Interviewer: What is the target?

Designer: A bacterial dimethylallyltransferase, an enzyme of isoprenoid synthesis. The site is a largely helical surface with hydrophobic patches and charged edges.

Interviewer: The target sequence is: MKLSKNTIKELSLVSSQIKRELTNIKIIKEIYDYIFKIDGKKTRALLSLLASSNKNSSKKSRINLATIIELLHTATLIHDDVVDDSYSRRGKKSVNYLWTNGHSVLMGDFIYSKAFKLMVNLDDNRILKELSSATNDIAKGELVQLDSFGQLKITESELKKINYLKTGRLFEAASKTGAILGACTMNEVKTFASIGKNIGIAFQIKDDLLDYECNNTKIGKPKLKDFKEGKITLPCFMHYRAMQVKNFLLSKLGKKYKKKMKKKYLNIFFQENLY

The starting minibinder, 66 residues long, is: MSSKLSSSSRLYYNFIKQLLYYFLEDFDDQDEFEDLLSDFEEAFGDFSDDDIIDKFVPFIFFILTR

In silico complex, binder last:
Amino acid sequence: MKLSKNTIKELSLVSSQIKRELTNIKIIKEIYDYIFKIDGKKTRALLSLLASSNKNSSKKSRINLATIIELLHTATLIHDDVVDDSYSRRGKKSVNYLWTNGHSVLMGDFIYSKAFKLMVNLDDNRILKELSSATNDIAKGELVQLDSFGQLKITESELKKINYLKTGRLFEAASKTGAILGACTMNEVKTFASIGKNIGIAFQIKDDLLDYECNNTKIGKPKLKDFKEGKITLPCFMHYRAMQVKNFLLSKLGKKYKKKMKKKYLNIFFQENLY
Amino acid sequence: MSSKLSSSSRLYYNFIKQLLYYFLEDFDDQDEFEDLLSDFEEAFGDFSDDDIIDKFVPFIFFILTR
Repeated sequence: MKLSKNTIKELSLVSSQIKRELTNIKIIKEIYDYIFKIDGKKTRALLSLLASSNKNSSKKSRINLATIIELLHTATLIHDDVVDDSYSRRGKKSVNYLWTNGHSVLMGDFIYSKAFKLMVNLDDNRILKELSSATNDIAKGELVQLDSFGQLKITESELKKINYLKTGRLFEAASKTGAILGACTMNEVKTFASIGKNIGIAFQIKDDLLDYECNNTKIGKPKLKDFKEGKITLPCFMHYRAMQVKNFLLSKLGKKYKKKMKKKYLNIFFQENLY
Repeated sequence: MSSKLSSSSRLYYNFIKQLLYYFLEDFDDQDEFEDLLSDFEEAFGDFSDDDIIDKFVPFIFFILTR
């Protein structure tokens, strides 16, 4: 069975609400329509919907929360393209390429401010506190990452912290606020938050592994030297996580599943098996 | 799955299961999708609340990086 029909419908309602947040100013409408014309996966919004679907919570509040999270995420992406001098996003030209860096900075600010208006209208101080803390932490993570470029001494702990602040934090906030909205217990809220945090960290590791493989296809293998020199923030971290997943799955899964997975991770496992 | 799970653990299990459907929605092979889902249910069917994060996160990571 695939994702529930109700959850698919609710993601569609999030997309509709985003499009209804248009303004009647020509330049803003043009950039906003460009940003939201491609319907993304909305993984962070999905976490809030799933975490809030298990209890008596209003459908309107759940859609509003998911919309806020997607707007916050989109604003970070627009700003990141300026910071990184990126001219492409999701297979199309970025806002700072088609317009200017100034337009991207101001449009990201507009989308942030729109999200904050919706947060106030949601009228839940617990959710407002969590999402405002999350956006502050994301900004910290971006600044720390920018300051750390090229440092050979950066540790695995520091990389994990940057990855948490930059990416994991909004996933954590999405799951946490969803659980709060769903009237979960204090312990359940903590567990949903932790699940969301770790999914976000894993998602960032996947994206960085894909970038590493694209940029190093001729090499085809990560090395311990690359980690120690700070050239690669992710292949050594991916190696640790791949080994943990493999060991767990080998203990729990049937032989045919193990056979399918062996090909993908065999070289990483054997080369980096240096407990 | 099993009625052995606490009500909180069933909450987390259902949340994780829906995420797996989402992460696997682009799967070309329906039989491979069913096998992965069955392997997940077998692997995570006996979790306590304390173990779910330590065991689930590596599984999601493996799926995402396949």

Designer: The structures are models, so every binding effect is a prediction rather than a measurement. Each variant is compared with the baseline, the best design so far.

Interviewer: Take binder swaps F44->L/F61->M. F44 has no steady contact; F61, in helix 3, rests on target A202, I205 and V245. Improvement or regression?

Designer: Neither; predicted binding is on par, so the baseline stays. L44 makes no contact, and M61 keeps the same partners, perhaps because methionine is also large and hydrophobic.

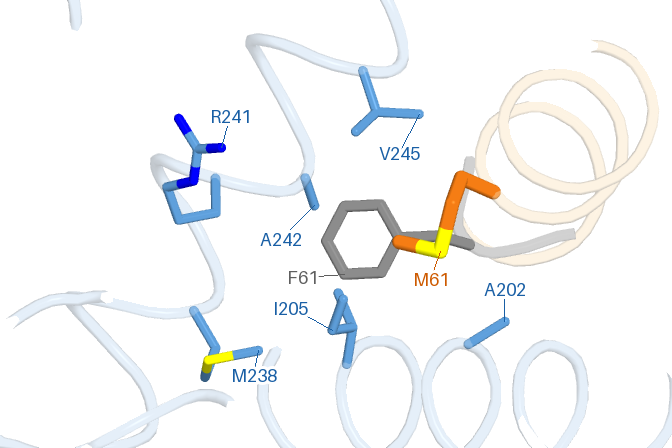
F61->M near target A202, I205 and V245, with the old side chain gray, the new one orange and target residues blue. Here and below, any dashes link polar atoms that lie close in one sampled model; a bond that most other predictions lack is treated as absent in the text.

Interviewer: Suppose D54->E is introduced in helix 3, where D54 has no stable partner. What happens?

Designer: Probably little change in binding, and it isn't kept. The longer acid finds no partner either.

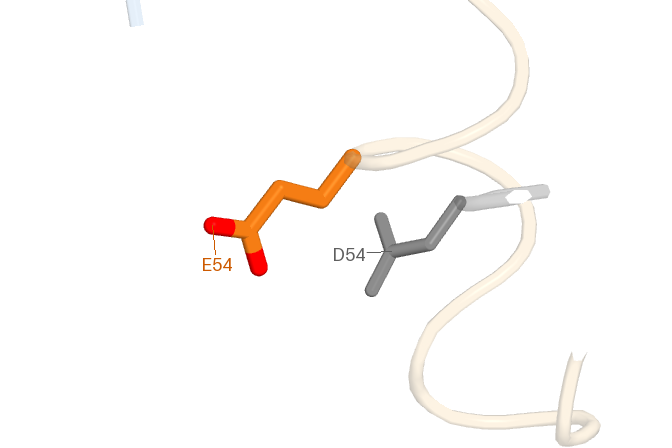
D54->E, with no target residue close enough to draw.

Interviewer: Now Y22->Q/F44->M. F44 is off the interface. Y22, in helix 1, touches target L3, K41, T43 and L46, hydrogen-bonding to T43 and the K41 backbone. Stronger or weaker?

Designer: About equal in the model, so the baseline stands. M44 touches nothing steadily. Q22 loses target L3 but preserves the hydrogen bonds, suggesting the ring is dispensable.

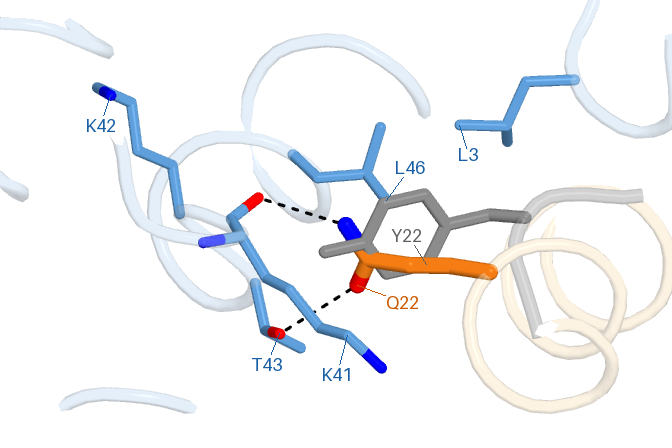
Y22->Q near target L3, K41, T43 and L46.

Interviewer: In L11->K/F59->R, helix 1's L11 lies against target N54, E188 and F192, while F59 grazes target Y257. Is that an advance?

Designer: A predicted improvement, and the new baseline. K11 still meets target F192 and forms a salt bridge with E188; R59 has no steady contact. Lysine's greasy stem and charged tip plausibly suit this edge, though neither swap is tested alone.

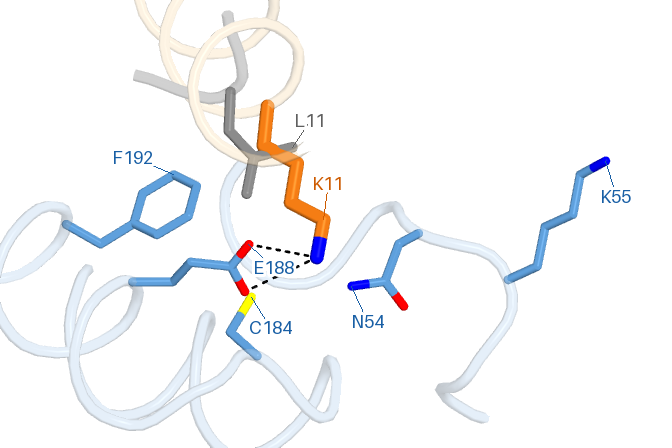
L11->K near target N54, E188 and F192.

Interviewer: Suppose we add E25->D/F56->E. E25 has no partner, while F56 sits on target I195 and I199.

Designer: Little change is expected, and neither swap stays. Neither new acid holds a contact. Binder Y12 picks up target I195 as the pose shifts, which may compensate.

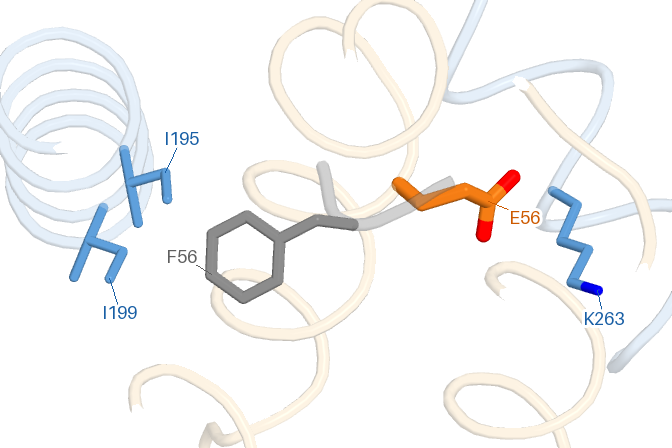
F56->E near target I195 and I199.

Interviewer: What about D54->E/L64->I? D54 is unpartnered, and L64, in the closing loop, touches target A202, F203 and K206. Stronger or weaker?

Designer: Stronger, by prediction, and both carry forward. The pose shifts, yet neither new residue has a steady partner, so the contacts don't explain it. D54->E alone was neutral earlier, which hints at I64 or the combination.

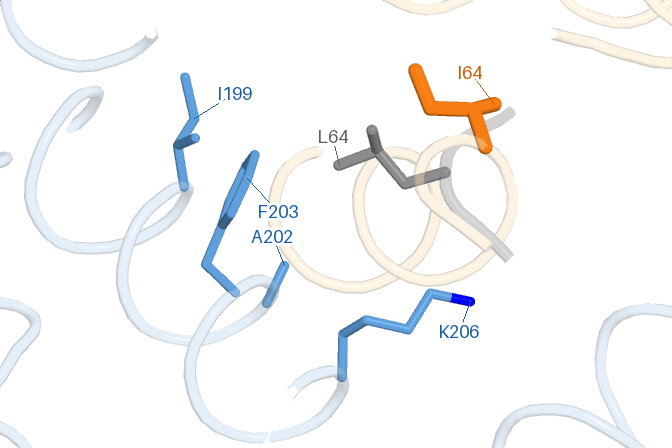
L64->I near target A202, F203 and K206.

Interviewer: E25->I/R66->V replaces charged residues that lack steady target contacts. Improvement or regression?

Designer: A predicted regression, so it is dropped. I25 finds no partner and V66 only brushes target K246. Exposing hydrophobic groups without burying them may be the cost.

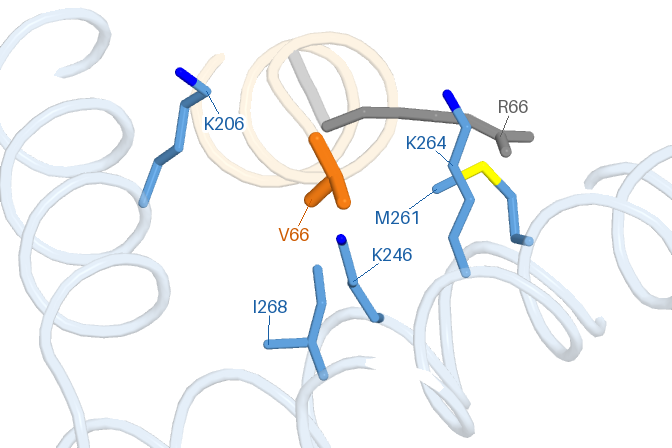
R66->V near target K206 and K246.

Interviewer: Suppose I53->G removes the helix 3 side chain resting on target S194 and I195.

Designer: Binding would likely improve, and this becomes the baseline. The G53 backbone hydrogen-bonds to target N198. Binder E54 now hydrogen-bonds to target S194 and forms a salt bridge with K197. Losing bulk apparently lets the helix settle against these polar residues.

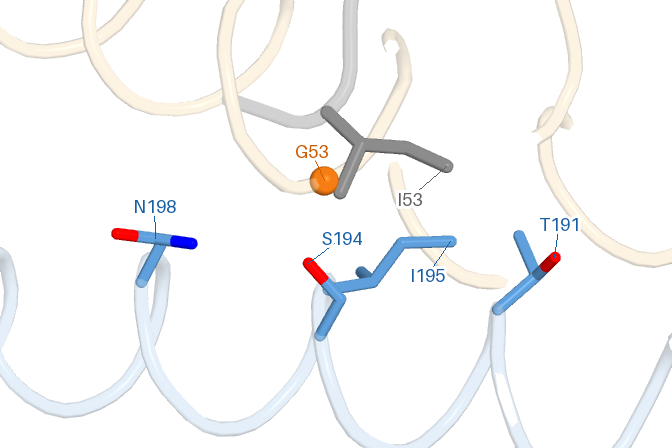
I53->G near target S194, I195 and N198.

Interviewer: Next is Y22->L/L37->I. Y22 currently touches target L3 and L46 and hydrogen-bonds to the K41 backbone; L37, in helix 2, has no contact. Stronger or weaker?

Designer: Stronger in the model, and both are kept. L22 gives up the hydrogen bond and nestles against target L3 and F203, while binder I16 gains target I199. Hydrophobic fit may be the reason, though I37, still off the interface, could contribute.

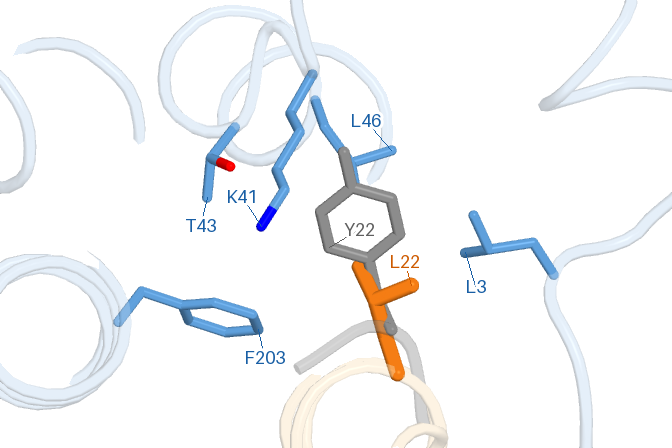
Y22->L near target L3, K41, L46 and F203.

Interviewer: Consider V57->G/P58->F in helix 3. V57 covers target I195, N198 and I199, and P58 touches N198. Better or worse?

Designer: A large predicted regression, so the baseline holds. G57 only skims target N198, F58 reaches F270 and Q271, and binder E54 loses its links to target S194 and K197. Lost valine packing and a bulky ring could both unseat the helix.

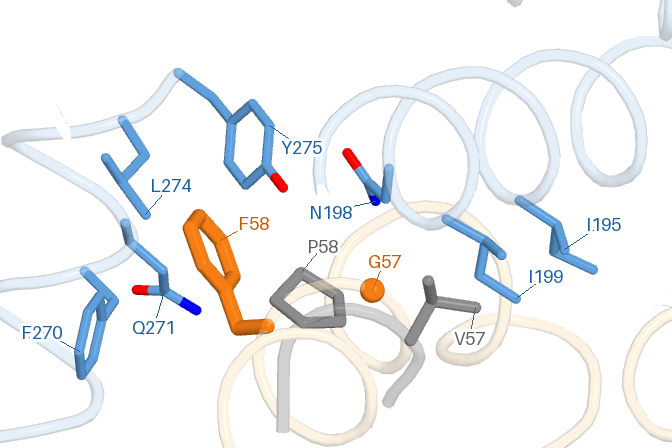
V57->G and P58->F near target I195, N198, I199 and F270.

Interviewer: Suppose we make Y12->H/G53->L. Helix 1's Y12 lies across target E188, T191, F192 and I195; G53 has its backbone bond to N198.

Designer: Binding would probably weaken greatly, so neither is adopted. The binder takes a different pose. H12 hydrogen-bonds to the target E188 backbone but loses I195, and L53 touches S194 and I195 without the N198 bond. Restored bulk at 53 plausibly undoes glycine's benefit, but histidine may share the blame.

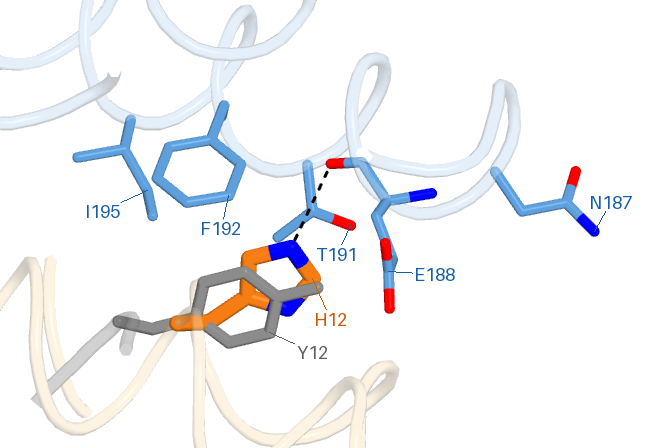
Y12->H near target E188, T191, F192 and I195.

Interviewer: And P58->F/I64->L? P58 meets target N198, and I64 by now leans on I205. Stronger or weaker?

Designer: Predicted to be far weaker, and discarded. F58 contacts target N198, I201, F270 and Y275, but L64 has no partner, and binder I16, L22 and F23 each lose packing. Both variants carrying F58 fare badly, suggesting the ring disturbs the fit, though it is never isolated.

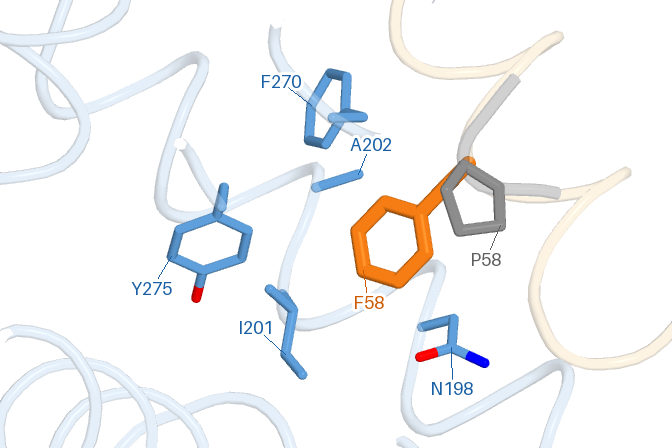
P58->F near target N198, I201, F270 and Y275.

Interviewer: F23->L changes the end of helix 1, where F23 touches target A202, F203 and K206, its backbone hydrogen-bonding to K206. Improvement or regression?

Designer: A modelled regression; F23 stays. L23 keeps the backbone bond and target A202 and F203, but no longer packs against K206. The broader ring probably fills this spot better.

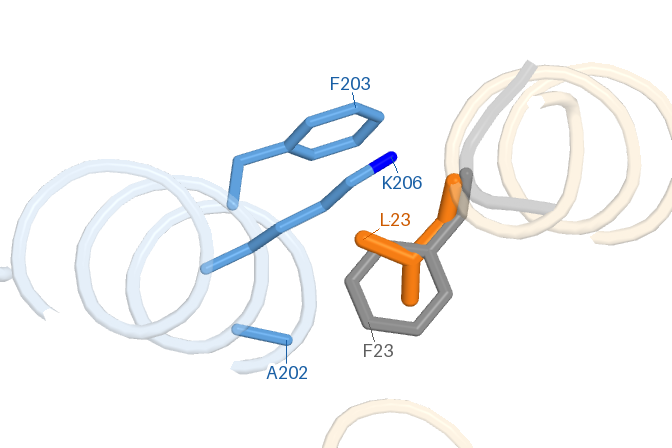
F23->L near target A202, F203 and K206.

Interviewer: Suppose L19->T/I64->L is introduced. L19, in helix 1, fits against target L47, L50 and I199, and I64 against I205.

Designer: Binding would probably weaken, so the baseline remains. T19 retains only target I199, and L64 loses I205. Small, polar threonine seems ill-suited to a leucine-lined patch, although either swap could be responsible.

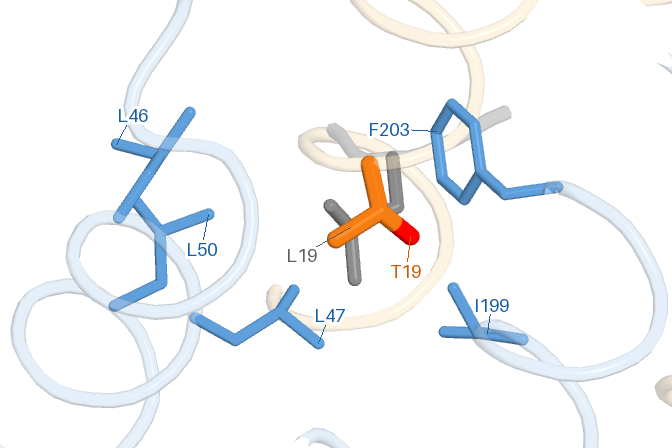
L19->T near target L47, L50 and I199.

Interviewer: Which design is best overall?

Designer: The one carrying L11->K/Y22->L/L37->I/I53->G/D54->E/F59->R/L64->I. It is predicted to bind far better than the start, with a confidently modelled interface.

Its sequence is: MSSKLSSSSRKYYNFIKQLLYLFLEDFDDQDEFEDLISDFEEAFGDFSDDDIGEKFVPRIFFIITR

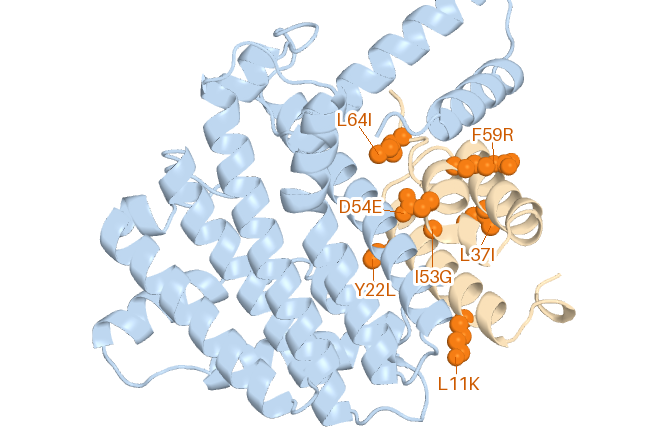
The final complex, with the target pale blue, the binder pale orange and side chains that differ from the start as orange spheres.

Interviewer: So what does this target want from a binder?

Designer: The predictions favor a hydrophobic helix 1 face: aromatic Y12 and F15 over target F192 and I195, aliphatic I16 and L19 on I199, and L22 and aromatic F23 against F203. Binder V57, F61, F62 and I64 extend that cover along the target helix from I195 to I205.

At the edges, they favor complementary charges: binder K11 with target E188, binder E54 with target K197, and binder D26 with target K206. Glycine at binder position 53 and compact proline at 58 suit the approach to target N198.

Avoid bulk at 53 and 58, smaller side chains at 12, 19, 23 and 57, and hydrophobic residues left exposed. Of those cautions, only the ones at 53 and 23 have support from single swaps.